Reshaping a minibinder against a clostridial YheO-like PAS domain protein

The starting design is a 94-residue minibinder that lays three helices against a mostly helical patch of its target, a YheO-like PAS domain protein from Clostridia. Every structure and effect described here is predicted, and none comes from a binding measurement.

Target sequence: MNIKEVHPILAALIPVAEGIKENFGNSCEVVIHDLQRPETSLIYLAGNLTGRKTGAPITNLVLETIKQKGNAASNIIGYESTTKEGKTLKSSTIFIKDQLGNIIGCLCINFDMTSMLTCMEVLQSFTKINKADNVTKEEFFRDVNEAMEEIVHGVLKEYHKPKTLMEKEDKVNIVEKLEDKGVFLVKGAVDYVASILGVSRYTIYNYLDEVRANSNINKIS

Starting binder: SEDMSPEERRLRRRLMKAVLAQYEREFFAERLPGFDDELFDELFGEEYSEDSISYAMSDDYEPSEEDEEAFEKMMRRYENGPLGELIRRYRERQ

The two are predicted to dock like this:
């Protein structure tokens, strides 16, 4: 009669398999296979994701791996497998060797990925941030002066000309863009822009008059 | 002489504040519904008080030719209104 003597090394892994299953919960299945009996290799099972029972045969993946690589087979970690019901699992197979280096069994870990993938989808949906072209970004500033200064710096940055090379025409164009953005509705903005452009308040207001006169002429035509 | 007397400098400063304040009243009233002289005085009154001096009005500021032309243009804007007498007094001392 075949007495199911479990190799001591495989037997020592039974508590480990149980501990892994208990540590990761009901989405986890851990299996130990005895490869001396491929037809009934499953000697221990913790959890129940695949519907298998003790005495189940070795899998095709393990059999093919042993055939191709023999005792040189490497562990197969984090691969996809599927239950008969079509559930996607994350699986790992760890080959167990005796003291001579011969593979005597394997420990297989299966995870049901449904809960993890569902959480990831929820997180991805929540963290998605839409980007919109040609729409003013809303910014949260400590005060309106900070918002005004940010707009001014943005317009200057986009102008692509050093301040030392700016002529009157450049400064008028900058003032026009700032007027369009509502900058001069802010108390103190004229002083701020005057300081940056190296002109007086009177000159900024003169530029604003020019911008307005040109806008009225264009509207008439 | 080549520089303004203390009296001329004080008159110029008073005029600079007066024309700029008037321009800004009109500027904001045109752009902000409900903006009036009371709101201007509440928000800008300290800035245009006689004790207030911006850097551009200080004795250390040297205006460019463009800045002087802009100031002159602003004086012409108001020479036929309530500030006309102050502007005329300033021009007579030039």
């Amino acid at each position: 009669m075949n007495i199911k003597e479990v190799h001591p090394i495989l037997a020592a892994l039974i508590p480990v398999a149980e501990g892994i299953k208990e540590n990761f919960g009901n989405s986890c299945e851990v299996v130990i296979h005895d490869l001396q009996r491929p037809e009934t290799s499953l000697i221990y099972l913790a959890g129940n994701l695949t519907g298998r029972k003790t005495g189940a045969p070795i899998t095709n993946l393990v059999l093919e791996t042993i055939k191709q690589k023999g005792n040189a087979a490497s562990n197969i970690i984090g691969y996809e497998s599927t239950t008969k019901e079509g559930k996607t699992l994350k699986s790992s197979t760890i080959f167990i060797k005796d003291q001579l280096g011969n593979i005597i069994g394997c420990l297989c870990i299966n995870f049901d990925m449904t809960s993890m993938l569902t959480c990831m989808e929820v997180l991805q949906s929540f963290t998605k941030i839409n980007k919109a072209d040609n729409v003013t970004k809303e910014e949260f500033f400590r005060d309106v002066n900070e918002a005004m200064e940010e707009i001014v710096h943005g317009v200057l940055k986009e102008y692509h000309k050093p301040k030392t090379l700016m002529e009157k025409e450049d400064k008028v164009n900058i003032v026009e863009k700032l007027e369009d953005k509502g900058v001069f509705l802010v108390k103190g903005a004229v002083d701020y822009v005057a300081s940056i452009l190296g002109v007086s308040r009177y000159t900024i207001y003169n530029y604003l008059d020019e911008v307005r006169a040109n806008s009225n002429i264009n509207k008439i035509s | 002489s080549e520089d303004m007397s203390p009296e001329e400098r004080r008159l110029r400063r008073r005029l600079m504040k007066a024309v700029l304040a008037q321009y800004e009243r009109e500027f904001f009233a045109e752009r902000l519904p409900g903006f009036d002289d009371e709101l201007f005085d509440e928000l800008f009154g300290e800035e245009y008080s006689e004790d207030s001096i911006s850097y551009a009005m200080s004795d250390d500021y040297e205006p460019s030719e463009e800045d002087e032309e802009a100031f002159e243009k602003m004086m012409r804007r108001y020479e036929n209104g309530p500030l006309g007498e102050l502007i005329r007094r300033y021009r007579e001392r030039q």

Binder helix 1 runs across the target's Y202, Y205, F184 and L185. Helix 2 meets target K187 and R201, while helix 3 covers S200, Y202, T203 and their neighbors. Residues numbered above 160 are always the target's, and all substitutions are in the binder. Each variant is built on and compared with the incumbent, the best design so far.

1. The first variant combines E24W and F71K. In helix 1, E24 forms a salt bridge with target R201 and both hydrogen-bonds to and rests against Y205; in helix 3, F71 leans on Y202. The variant comes out far behind in the prediction, with no reliable placement on the target. Losing the acid beside an arginine could be responsible, as could putting a charge where an aromatic ring sat.

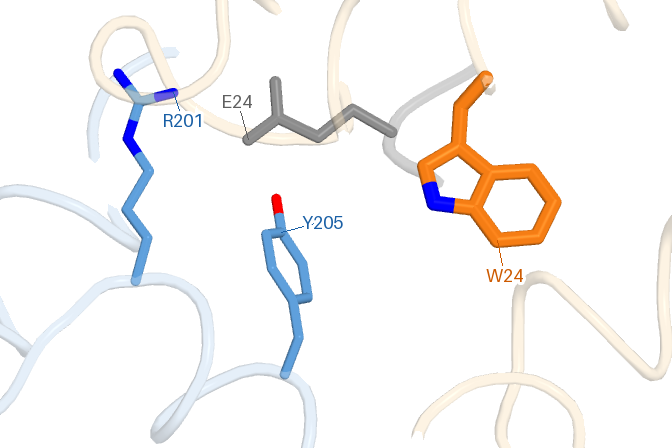
E24W near target R201 and Y205, with the variant overlaid on the earlier pose, the old side chain gray, the new one orange and target residues blue. The close-ups each come from a single predicted structure, whose polar contacts are dashed; a bond that most other predictions lack is treated as absent in the text.

2. E24I changes the same glutamate, alongside Y48W in helix 2, where the tyrosine hydrogen-bonds to target R201. The pair is predicted to impair binding severely, and the pose is again uncertain. Both substitutions remove an oxygen-bearing partner of R201, which suggests that this arginine needs polar company.

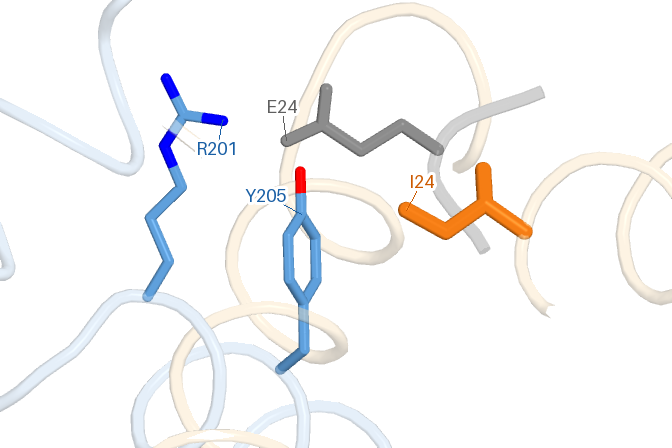
E24I beside target R201 and Y205, with the variant superimposed on the earlier pose.

3. Next come F28Y, at a helix 1 ring resting on target L185, and A56E, at a loop position with no lasting target contact. Together they are expected to help, and the variant becomes the incumbent. Y28 only grazes the target from F184 to K187. E56 reaches S200, hydrogen-bonds to the R201 backbone and forms a salt bridge with its side chain, despite lying near the acidic D191. That new pairing is the likelier source of the gain, though neither substitution is tested alone.

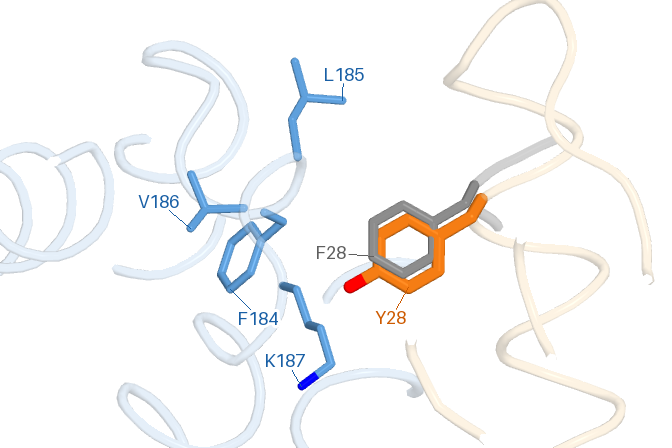
F28Y with target F184, L185, V186 and K187.

4. A70F enlarges a helix 3 alanine that sits against target Y202 and T203. This variant is expected to be a weaker binder. The ring reaches Y202, Y205 and N206, but the contacts around it shift: binder M16 loses its backbone hydrogen bond to Y202, E56 its salt bridge to R201, and E66 its packing on Y207. Although other contacts form, the extra bulk seems to disturb a close fit.

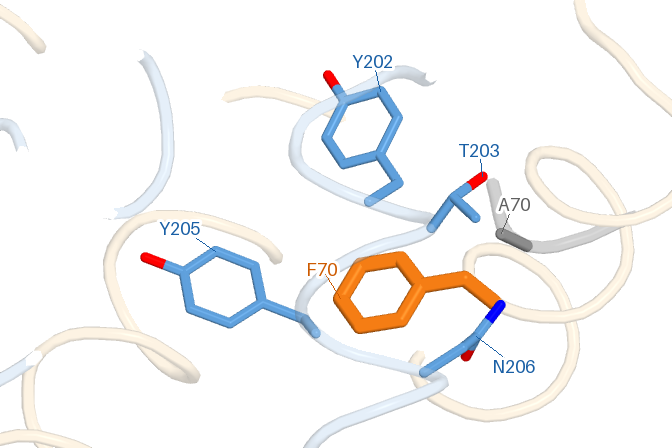
A70F among target Y202, T203, Y205 and N206.

5. F27Y adds a hydroxyl to the helix 1 ring that nestles against target F184, Y205 and L208, while E47L replaces a helix 2 acid paired with R201. The prediction puts this variant behind. Y27 hydrogen-bonds to E179 and keeps F184 but leaves Y205 and L208, and L47 scarcely reaches R201. Either the lost packing or the lost salt bridge could explain it.

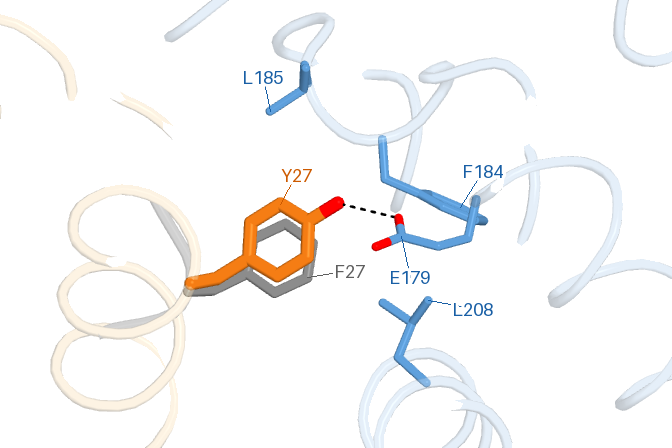
F27Y with target E179, F184, L185 and L208, the old binder overlaid on the new pose.

6. L43P alters a helix 2 leucine that just brushes target K187, and A70I revisits the alanine against Y202 and T203. The result is predicted to bind far more weakly, and no dependable pose emerges. Proline tends to disrupt helices and isoleucine may crowd position 70, so there is reason to suspect both.

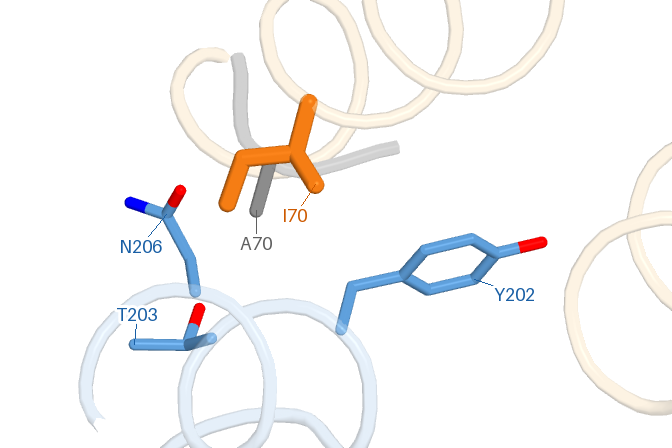
A70I beside target Y202, T203 and N206.

7. F44W, on its own, changes the helix 2 ring lying against target K187. It is predicted to improve binding and joins the incumbent. W44 touches the same lysine, so no new partner explains the gain. A broader indole may cover the lysine's hydrocarbon chain better or interact more favorably with its charge.

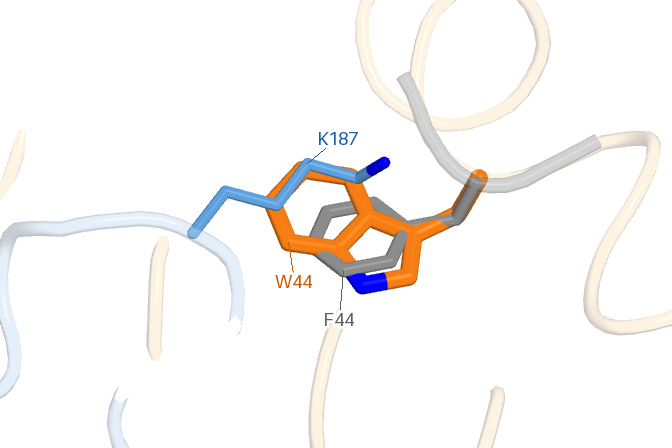
F44W against target K187.

8. F27Y, at the ring against target F184, Y205 and L208, is now paired with W44F, which restores phenylalanine beside K187. The combination is expected to hurt. Y27 again hydrogen-bonds to E179 at the expense of Y205 and L208. F44 still meets K187, but binder L43 no longer does, and Y28 loses a hydrogen bond it makes to the F184 backbone in the incumbent. Undoing the tryptophan could be enough to account for the decline.

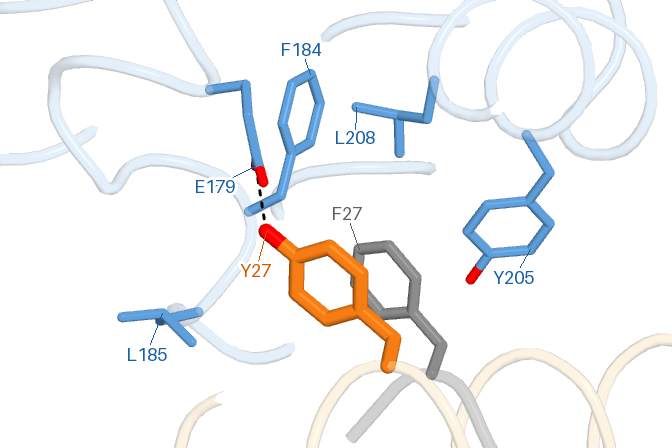
F27Y surrounded by target E179, F184, L185, Y205 and L208.

9. M16L replaces a helix 1 methionine that rests on target Y202 and hydrogen-bonds to it through the backbone. The variant is predicted to bind more weakly. Leucine keeps the packing but not the hydrogen bond, and binder L20 slips off R201. Because leucine has the same backbone atoms, the likely cause is that its branched side chain seats the helix differently.

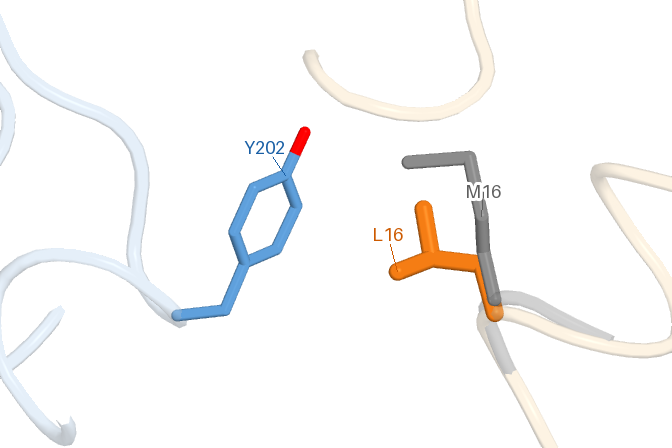
M16L next to target Y202.

10. L20F enlarges a helix 1 residue touching target R201, Y202 and Y205. With it comes D67N in helix 3, where the aspartate hydrogen-bonds to S200 and T203. This design is expected to be a much weaker binder. Both new residues keep their partners, yet binder M16 loses its hydrogen bond to Y202, F27 leaves Y205, and L43 leaves K187. The larger ring may displace helix 1, though the missing charge at 67 could also matter.

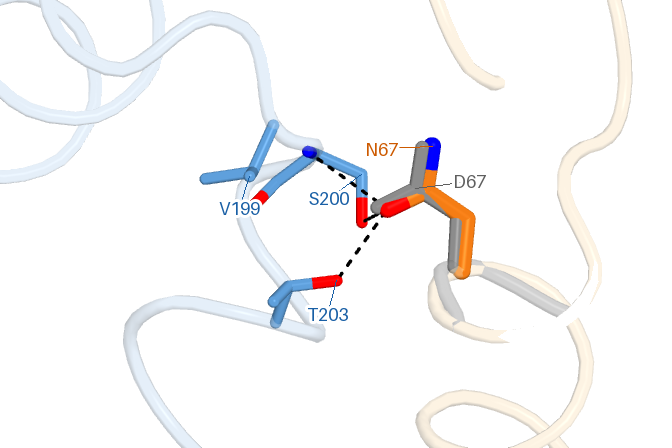
D67N with target V199, S200 and T203.

11. Helix 3 takes A70V, against target Y202 and T203, and M74L, where methionine lies on Y202 and Y205. The variant comes out far behind in the prediction. V70 trades T203 for N206, L74 has no consistent contact, and binder M16, E66 and D67 each lose an interaction. Plausibly valine is too bulky at one spot and leucine too short at the other.

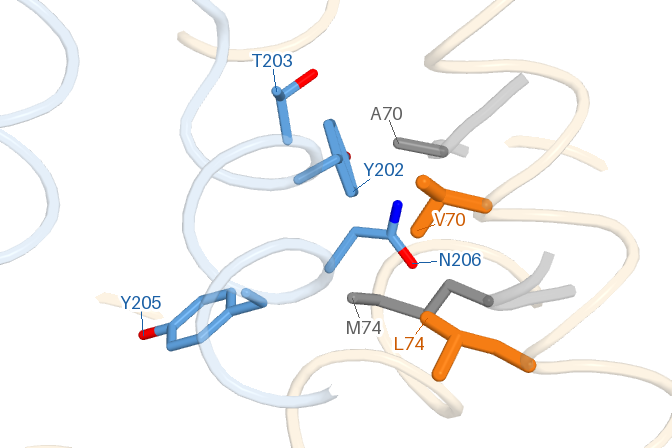
A70V and M74L with target Y202, T203, Y205 and N206.

12. S52G and M57F change loop residues that have no persistent contact with the target. The variant is predicted to bind more tightly, and both substitutions enter the incumbent. G52 stays off the target and F57 only skims R201 and Y202, so direct contacts explain little. The pair may help the loop adopt a suitable shape.

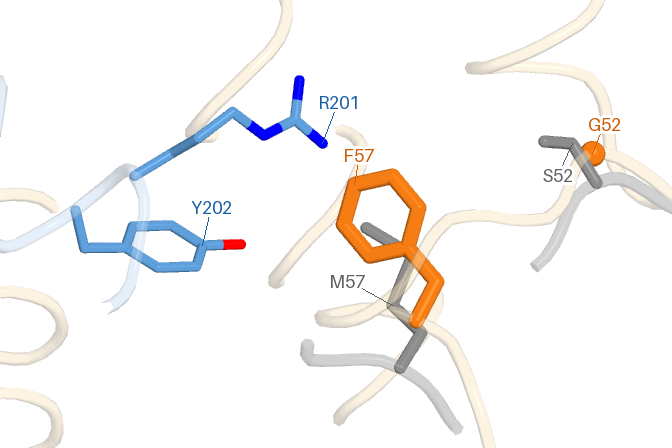
M57F and S52G, shown with target R201 and Y202.

13. F27Y, at the ring touching target F184, Y205 and L208, is combined with S54D, at a loop serine hydrogen-bonded to R201. A large impairment of binding is predicted. Y27 once more favors E179 over Y205 and L208. D54 makes no stable contact, and nearby E56 comes off Y202. Another acid near R201 is apparently no guarantee of a salt bridge, perhaps because the loop is already acidic.

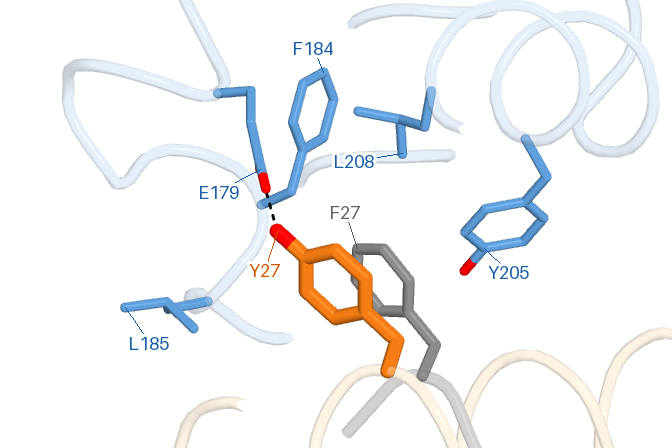
F27Y amid target E179, F184, L185, Y205 and L208.

14. F27W puts a larger ring against target F184, Y205 and L208, while W44M removes the indole from K187. These substitutions are expected to hurt. W27 keeps the old partners and adds L185, and M44 still touches K187. As in variant 8, however, the binder loses the Y28 hydrogen bond to F184 and the L43 contact with K187. The recurrence points toward position 44, without clearing W27.

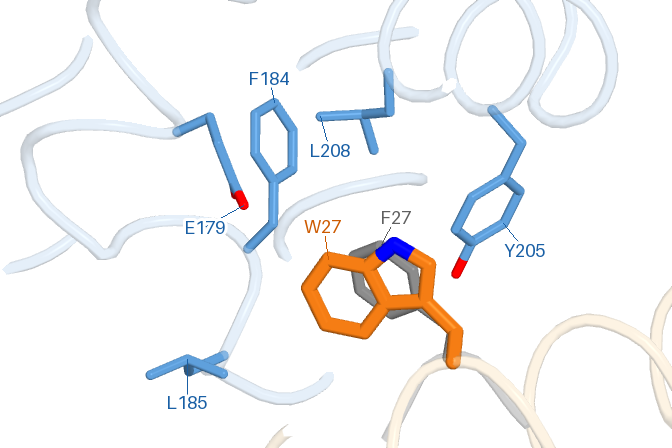
F27W with target E179, F184, L185, Y205 and L208.

15. E56D shortens the loop acid that engages target R201 and Y202, and D67N neutralizes the partner of S200 and T203. In the prediction, the variant falls behind. D56 retains the salt bridge and backbone hydrogen bond but no longer packs along R201, while N67 preserves the aspartate's contacts. Shorter reach or weaker uncharged hydrogen bonds may be the cost.

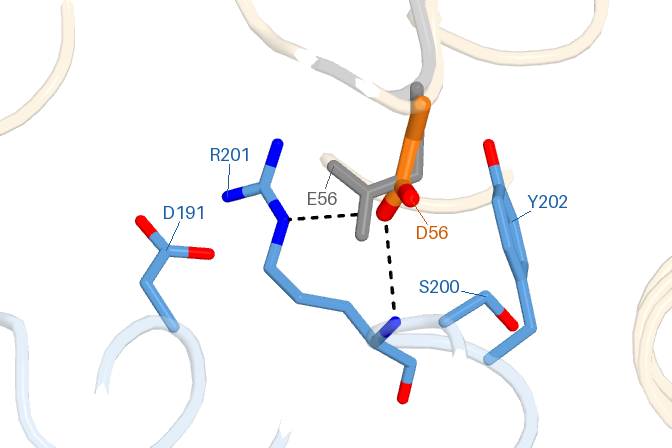
E56D with target D191, S200, R201 and Y202.

The best design overall is variant 12, carrying F28Y, F44W, S52G, A56E and M57F. It has a confidently modelled interface and is predicted to bind far more tightly than the start.

Final binder: SEDMSPEERRLRRRLMKAVLAQYEREFYAERLPGFDDELFDELWGEEYSEDGISYEFSDDYEPSEEDEEAFEKMMRRYENGPLGELIRRYRERQ

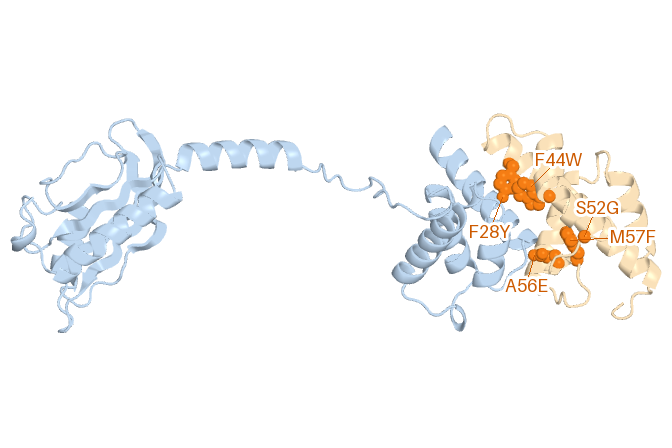
The final complex, with the target pale blue, the binder pale orange and side chains that differ from the start as orange spheres.

The predictions favor a binder that surrounds target R201 with polar partners: glutamates at 24, 47 and 56, and hydroxyls at 48 and 54. Target Y202 and Y205 suit closely fitted nonpolar side chains from binder M16, L20, F71 and M74, with a small alanine at 70. Phenylalanine at 27 spans target F184, Y205 and L208, with Y28 beside it on F184 and L185. Tryptophan is preferred at 44 against K187, and aspartate at 67 holds S200 and T203.

The predictions argue against enlarging position 70, swapping the interface methionines for leucine, or stripping R201 of its partners. Designs with tyrosine at 27, asparagine at 67 or proline in helix 2 also fare worse. Only A70F, F44W and M16L are tested singly against an incumbent, so the other preferences are more tentative.